# Nanobody mutations at the interface with an ArsR-type protein

The target was an HTH arsR-type domain-containing protein from Archaeoglobales.

Target sequence: MIICRKYFMEILLLLDESPMSFNELARVLKAYPDTLTRRLKEMKNAGLITDSRREGKLRYELTEKGRKAAKLVKDLRRILDELNEVIQE

Starting nanobody, numbered sequentially along the chain: DVQLVESGGGVVQPGGSLRLSCVASGYTSGLVIMGWYRQAPGKEREKVAHIVLSRHTYYADSAKGRFTISRDESKNTVYLQMNSLRPEDTAAYYCRAFDLDRIRAYWGQGTLVTVSS

Computed backbone of the complex, before any changes:
């Protein structure tokens, strides 16, 4: 499942906060370039993100579908955190 | 958890300047985006500016050219320098921080800015 792949959820959450360039995403995520490139391509093909060029620079943004997915990811992470709290008791 | 405390608000004449500060305390290592929002009476809260890590700044159109956001990670503090203030800048200003590790946003309690003659 794409939702289990490295950086997938973090990219949604970051782009929900701010449009970002490849280099910004790589810095924040401390990501290997090849893995980040592959992930962004997959997410674009899934219709979750789009790109635009402004002043010669590529920035990624969430689509409407991507914003909906980011909201669901926030809910999922909350539930996972609650489950971890139960396990750690 | 993370706590955010704003300061620097007040009453100022049109054309004046104010510098807002927001100090973060607690587990701050995951705070990858910090920013300022504002809410005028009867209006929705709106973004003013944010900074990614301590490098990349973003501004709302209403703030461009007049406001400057910066972050000093050694002091866990984000600043908003507001110049050429106008009456329409009157609002409560809120600090916001996003923690990527916890997938959580934190808000301060706000600091009031009033621009009037």
């Amino acid at each position: 499942m794409i939702i289990c792949r490295k950086y997938f959820m973090e990219i949604l959450l970051l782009l929900d906060e701010s449009p970002m360039s490849f280099n910004e995403l790589a810095r924040v995520l401390k990501a290997y370039p090849d893995t980040l490139t592959r992930r962004l391509k997959e997410m674009k093909n899934a219709g979750l993100i789009t790109d635009s060029r402004r002043e010669g620079k590529l920035r990624y943004e969430l689509t409407e579908k991507g914003r909906k997915a980011a909201k669901l990811v926030k809910d999922l992470r909350r539930i996972l955190d609650e489950l971890n709290e139960v396990i750690q008791e | 958890d993370v706590q955010l405390v704003e300061s620097g608000g007040g009453v100022v004449q049109p054309g004046g300047s104010l510098r807002l500060s927001c100090v973060a305390s607690g587990y701050t290592s995951g705070l990858v985006i910090m920013g300022w929002y504002r809410q005028a009476p009867g209006k929705e809260r709106e973004k003013v500016a944010h900074i990614v890590l301590s490098r990349h700044t973003y501004y709302a159109d209403s703030a461009k050219g007049r406001f400057t956001i910066s972050r000093d990670e050694s002091k866990n503090t984000v600043y908003l320098q507001m110049n050429s203030l106008r009456p329409e800048d009157t609002a409560a200003y809120y600090c916001r921080a996003f923690d990527l590790d916890r997938i959580r946003a934190y808000w301060g309690q706000g600091t009031l800015v009033t621009v009037s003659s």

All structures and effects on binding are computed predictions and have not been tested experimentally.

## Contacts around the target's Glu17 and Arg27

With Leu53Tyr in the binder's CDR2, the predicted association seemed to deteriorate. Leucine had packed against the target's Arg27 and Val28, whereas tyrosine reached only Val28, and the binder's His56 lost its hydrogen bond to Arg27. The larger ring may have fitted this helical surface poorly.

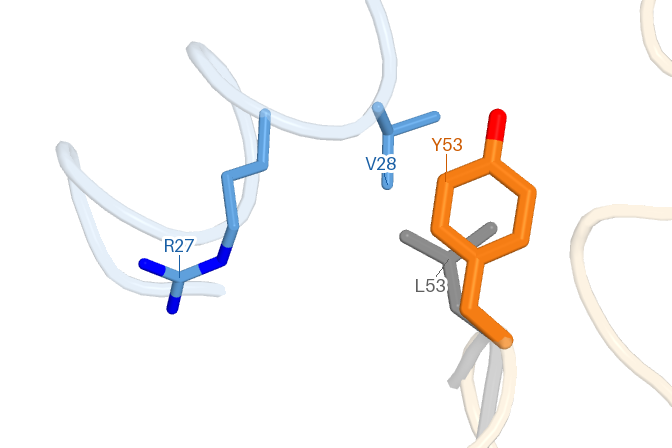
Leu53Tyr beside the target's Arg27 and Val28, with the old side chain gray, the new one orange and target residues blue. Dashes in these pictures mark polar contacts in a single prediction; the discussion ignores those that don't recur across predictions.

Versus the starting design, Phe98Lys in CDR3 was predicted to bind far worse. Phenylalanine had rested against the target's Glu17, but the mutant could not be placed reliably on the target. Although lysine could in principle pair with glutamate, the site probably depended on nonpolar packing.

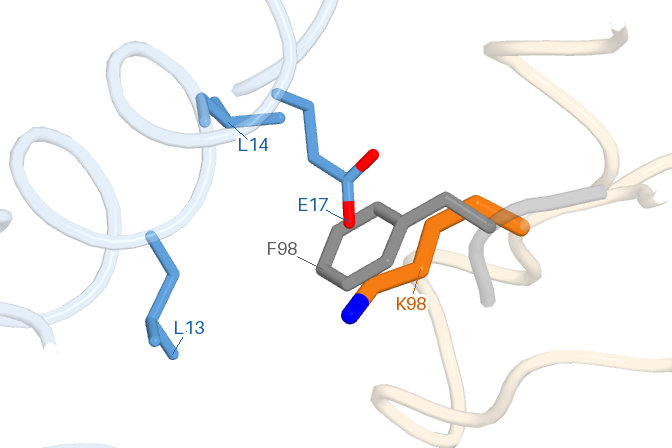
Phe98Lys with the target's Leu13, Leu14 and Glu17.

For His50Asn in CDR2, predicted binding was essentially unaffected. Asparagine still packed against the target's Ser18 but traded histidine's hydrogen bond to that residue for one to the backbone of Glu17. Nearby, the binder's Thr57 gained a backbone hydrogen bond to the target's Arg59, while its Tyr58 lost those to the target's Pro19 and Glu24. These and other shifts may have offset one another, and His50 was retained.

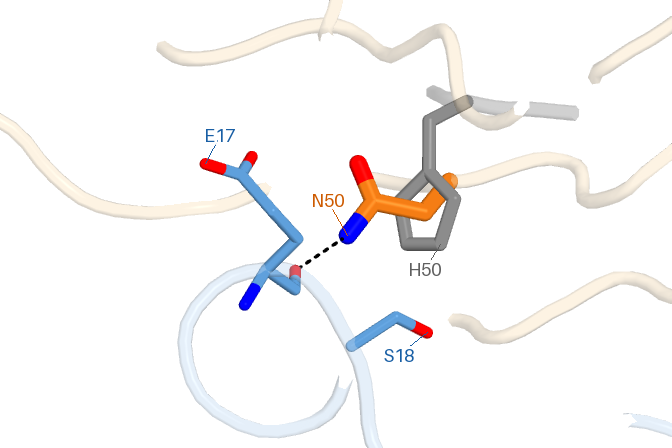
His50Asn with the target's Glu17 and Ser18.

With Ile33Val in CDR1, the modeled association seemed to hold. The shorter side chain kept isoleucine's contact with the target's Glu17 but no longer reached Met20, and the binder's His56 and Tyr58 lost hydrogen bonds to the target's Arg27 and Glu24, respectively. These losses had no evident cost here, but the mutation was not kept.

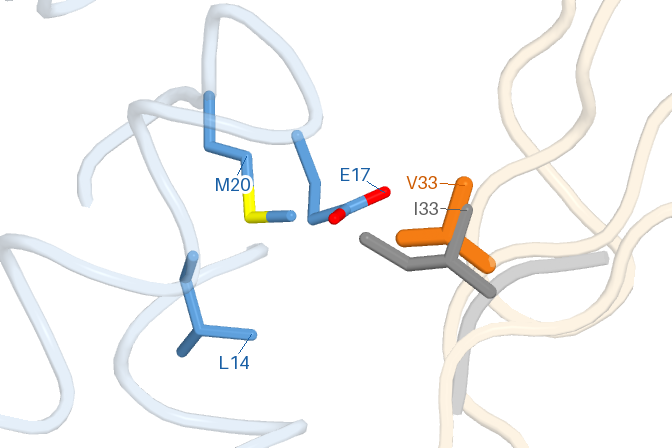
Ile33Val with the target's Leu14, Glu17 and Met20.

Relative to the starting design, still the best so far, Ile33Phe was predicted to bind worse. The ring added the target's Leu14 and Ser18 to the existing contacts with Glu17 and Met20. However, the binder's Val52 left Met20, and its Tyr58 lost the hydrogen bond to the target's Glu24, suggesting that the extra bulk displaced CDR2.

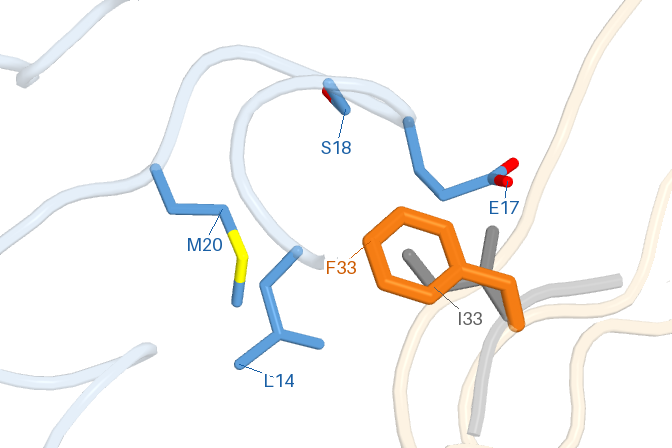
Ile33Phe with the target's Leu14, Glu17, Ser18 and Met20.

## Polar contacts of CDR2 and CDR3

When His56Lys in CDR2 was combined with Arg96Gln in CDR3, predicted binding suffered. Lys56 still packed against the target's Glu24 but lacked histidine's hydrogen bonds to Glu24 and Arg27, and it brought a positive charge near the target's Arg59. Gln96 replaced a salt bridge to the target's Glu17 with a neutral hydrogen bond. Either change could have been responsible.

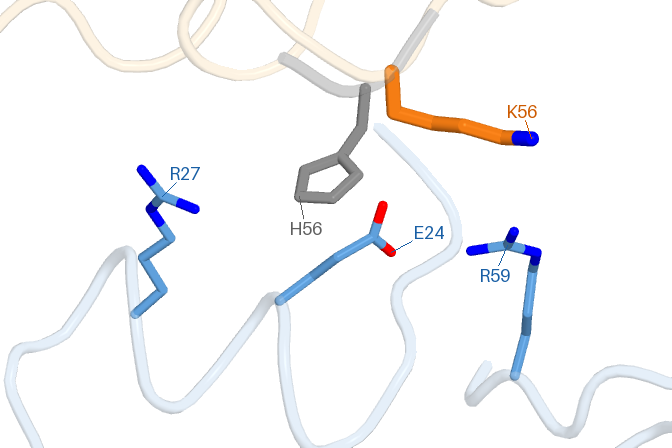
His56Lys with the target's Glu24, Arg27 and Arg59.

With Tyr58His in CDR2, the predicted association seemed to improve, and this mutant became the best design so far. Histidine preserved tyrosine's hydrogen bond to the target's Glu24 and its packing against Arg59, but not the bond to the Pro19 backbone. The binder's Leu100 gained contact with the target's Leu13, while its His56 stopped hydrogen bonding to Glu24. The smaller ring may have let the binder settle more comfortably, although the contacts offered no clear explanation.

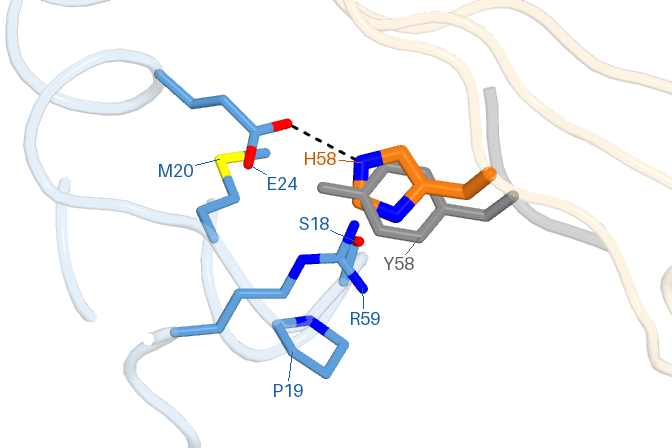
Tyr58His with the target's Ser18, Pro19, Met20, Glu24 and Arg59.

Versus this new best design, Arg96Asn was predicted to bind worse. Arginine had formed a salt bridge with the target's Glu17, whereas asparagine made no lasting contact with the target. It presumably lacked both the reach and the charge to engage the glutamate.

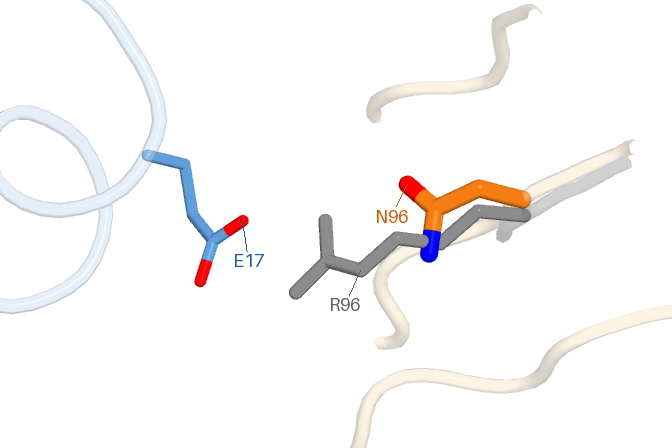
Arg96Asn with the target's Glu17.

## CDR3 and neighboring nonpolar contacts

In the case of Ile103Met in CDR3, predicted binding was about the same. Methionine kept isoleucine's contacts with the target's Leu13 and Arg77 and extended to Met9 and Glu10. The binder's Phe98 gained the target's Leu13 and Leu14, while its Leu100 exchanged Leu13 for Val28. This broader packing brought no apparent advantage, and Ile103 stayed.

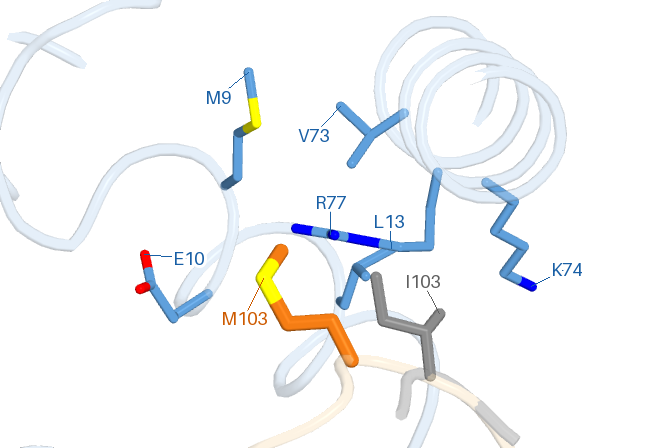
Ile103Met with the target's Met9, Glu10, Leu13, Val73, Lys74 and Arg77.

With Leu53Gln and the CDR3 mutation Leu100Phe together, the modeled association seemed to deteriorate. Gln53 kept contact with the target's Val28 but lost Arg27. Phe100 left the target's Leu13, stayed on Leu14 and reached Glu10, Val28 and Leu29. In CDR2, Val52 lost its packing, and His56 and His58 switched hydrogen-bonding partners. The loss at Arg27 echoed Leu53Tyr, but neither mutation could be blamed individually.

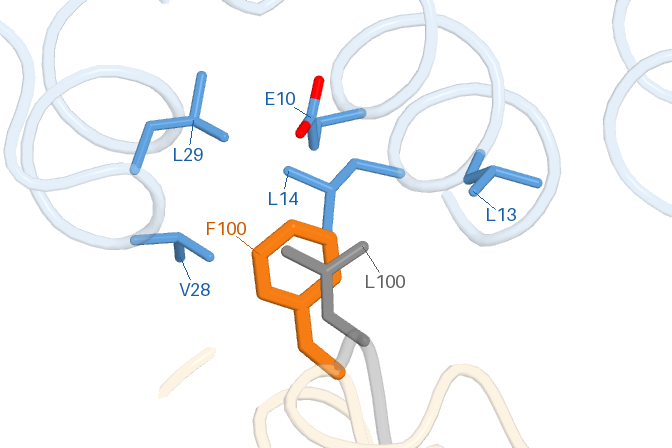
Leu100Phe with the target's Glu10, Leu13, Leu14, Val28 and Leu29.

Compared with the best design so far, Asp101Ser in CDR3 was predicted to bind about equally well and was not adopted. Aspartate had only grazed the target's Arg77, and the mutant formed a backbone hydrogen bond to it. The side chain at this peripheral position probably contributed little.

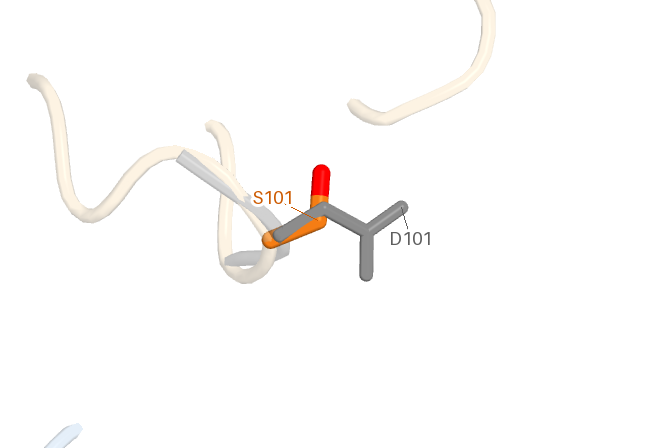
Asp101Ser, with no target residue near enough to be drawn.

When Leu53Tyr was paired with Phe98His, predicted binding suffered severely. The original residues had packed against the target's Arg27 and Val28 and against its Glu17, respectively, but the mutant had no dependable modeled position. Leu53Tyr alone had been less damaging in the starting design, so the polar ring at position 98 probably added to the loss, consistent with Phe98Lys.

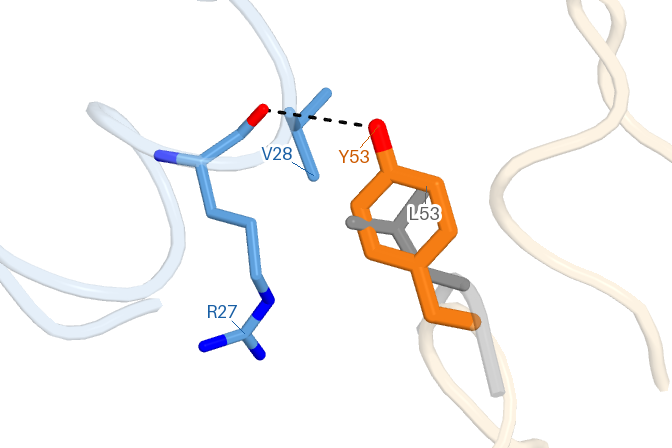
Leu53Tyr with the target's Arg27 and Val28.

With Ile33Val, now in the design carrying His58, the predicted association seemed to weaken. Valine only brushed the target's Glu17 and Met20, against which isoleucine had packed. The same mutation had been neutral earlier, so tolerance of a shorter side chain apparently depended on the surrounding interface.

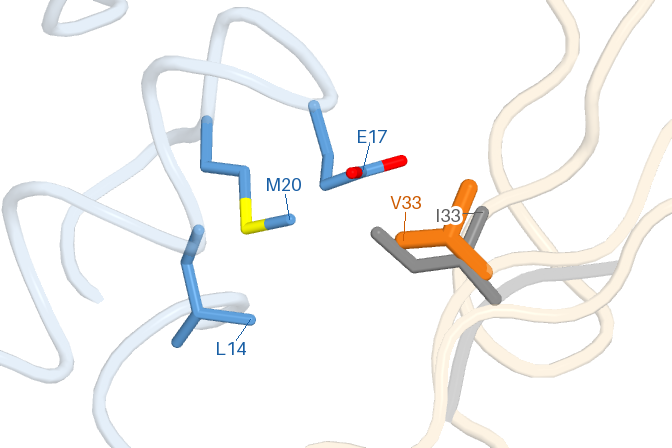
Ile33Val with the target's Leu14, Glu17 and Met20.

## The target's charged helical surfaces

Versus the best design so far, His56Tyr was predicted to bind better and was carried forward alongside Tyr58His. Tyrosine maintained histidine's packing against the target's Glu24 and its hydrogen bond to Arg27, and it also packed against Arg27. A larger aromatic face can lie along an arginine side chain, which plausibly accounted for the gain.

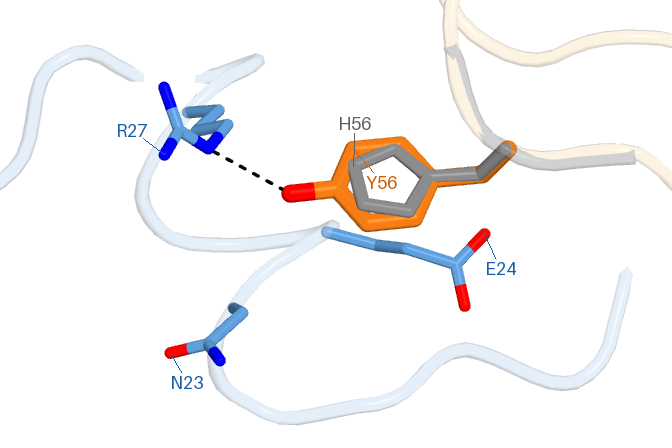
His56Tyr with the target's Asn23, Glu24 and Arg27.

For the combination of Leu53Phe and Ile103Leu, predicted binding declined. Phe53 contacted the target's Arg27 and Val28 as leucine had, and Leu103 added the target's Glu10 to Leu13 and Arg77. The binder's Phe98 and Leu100 shifted their packing as they had with Ile103Met. These contacts did not explain the decline, although the earlier Leu53Tyr result cast suspicion on the ring at position 53.

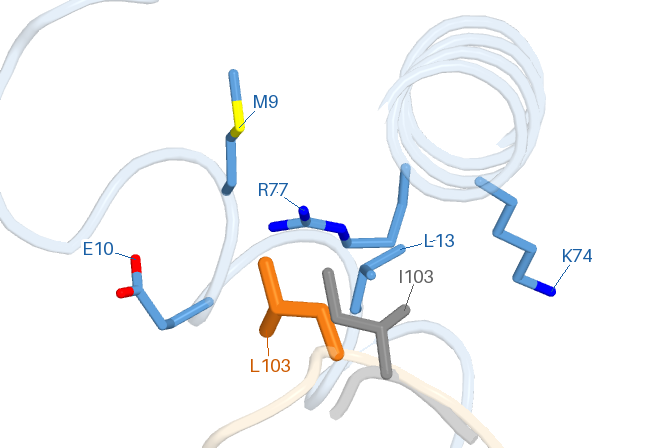
Ile103Leu with the target's Met9, Glu10, Leu13, Lys74 and Arg77.

With Arg96Asp, the modeled association seemed to deteriorate. The salt bridge to the target's Glu17 disappeared, aspartate found no stable partner, and the binder's Leu100 lost contact with the target's Glu10. Because neutral asparagine had also been unfavorable, loss of the bridge was a likely cause even without charge repulsion.

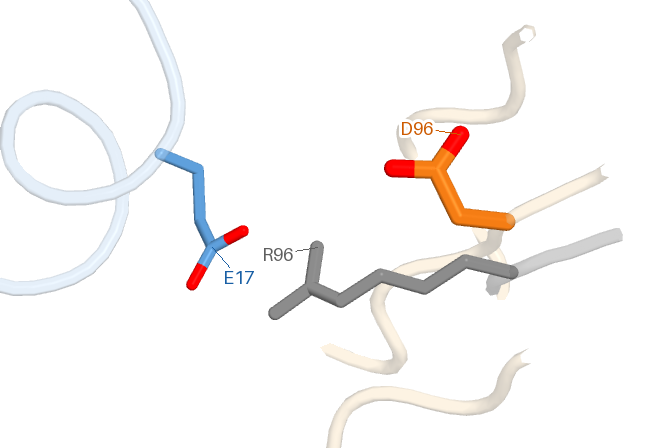
Arg96Asp with the target's Glu17.

Against the best design so far, the mutant carrying Ile33Glu and Leu100Ile was predicted to bind worse. Glu33 hydrogen bonded to the target's Ser18 but replaced packing against Glu17 and Met20 with a negative charge close to Glu17. Ile100 touched only the target's Leu14, where leucine had also reached Glu10 and Leu13. Repulsion and reduced packing may both have contributed.

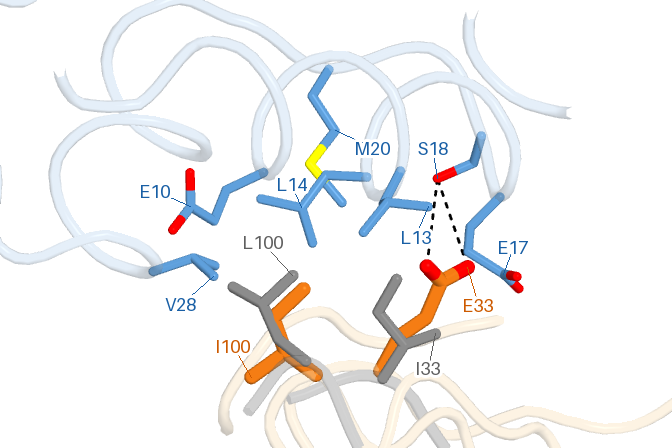
Leu100Ile and Ile33Glu with the target's Glu10, Leu13, Leu14, Glu17, Ser18, Met20 and Val28.

When Arg55Glu in CDR2 was combined with Ile103Leu, predicted binding improved, and both mutations were kept. The binder's Arg55 had placed a positive charge against the target's Arg27, and glutamate turned that pairing into a salt bridge. Leu103 stayed on the target's Leu13 and exchanged Arg77 for Glu10, while the binder's Phe98 gained Leu13 and Leu14. Less favorably, the binder's Ile33 lost the target's Met20, its Leu100 lost Leu13, and its Asp61 approached the target's own Glu55. Charge reversal was the most plausible source of the gain, but neither mutation was tested alone.

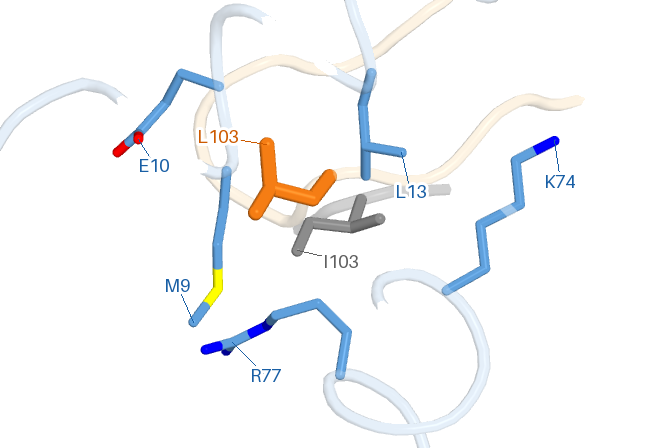
Ile103Leu with the target's Met9, Glu10, Leu13, Lys74 and Arg77.

## The resulting interface

The best design overall carried Arg55Glu, His56Tyr, Tyr58His and Ile103Leu. It was predicted to bind far better than the starting design, and its interface was modeled with confidence.

Final sequence: DVQLVESGGGVVQPGGSLRLSCVASGYTSGLVIMGWYRQAPGKEREKVAHIVLSEYTHYADSAKGRFTISRDESKNTVYLQMNSLRPEDTAAYYCRAFDLDRLRAYWGQGTLVTVSS

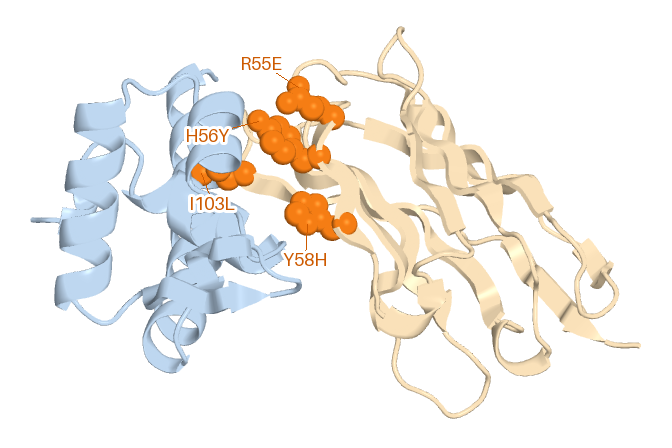
The final complex, with the target pale blue, the binder pale orange and side chains that differ from the start as orange spheres.

The predictions favored a binder that complemented the target's Glu17 and Arg27. Glu17 was best met by a long, positive side chain at binder position 96, supported by packing from Phe98 and Ile33. Around the target's Arg27, the preferred combination was glutamate at binder position 55, tyrosine at 56 and leucine at 53. Histidine at 58 supplied hydrogen bonds to the target's Glu24 and Arg59. The target's Leu13, Leu14, Val28 and Leu29 were covered by nonpolar CDR3 side chains, namely Phe98, Leu100 and Leu103, while binder positions 50, 101 and 103 tolerated some variation.

The predictions argued most strongly against a charged or polar replacement for the binder's Phe98. They also disfavored giving up Arg96, placing an aromatic ring at position 53, or making position 33 bulkier or, in some contexts, shorter. Like charges near the target's Glu17, Arg27 or Arg59 appeared best avoided, although that evidence came from paired mutations. Additional contacts alone did not reliably improve predicted binding.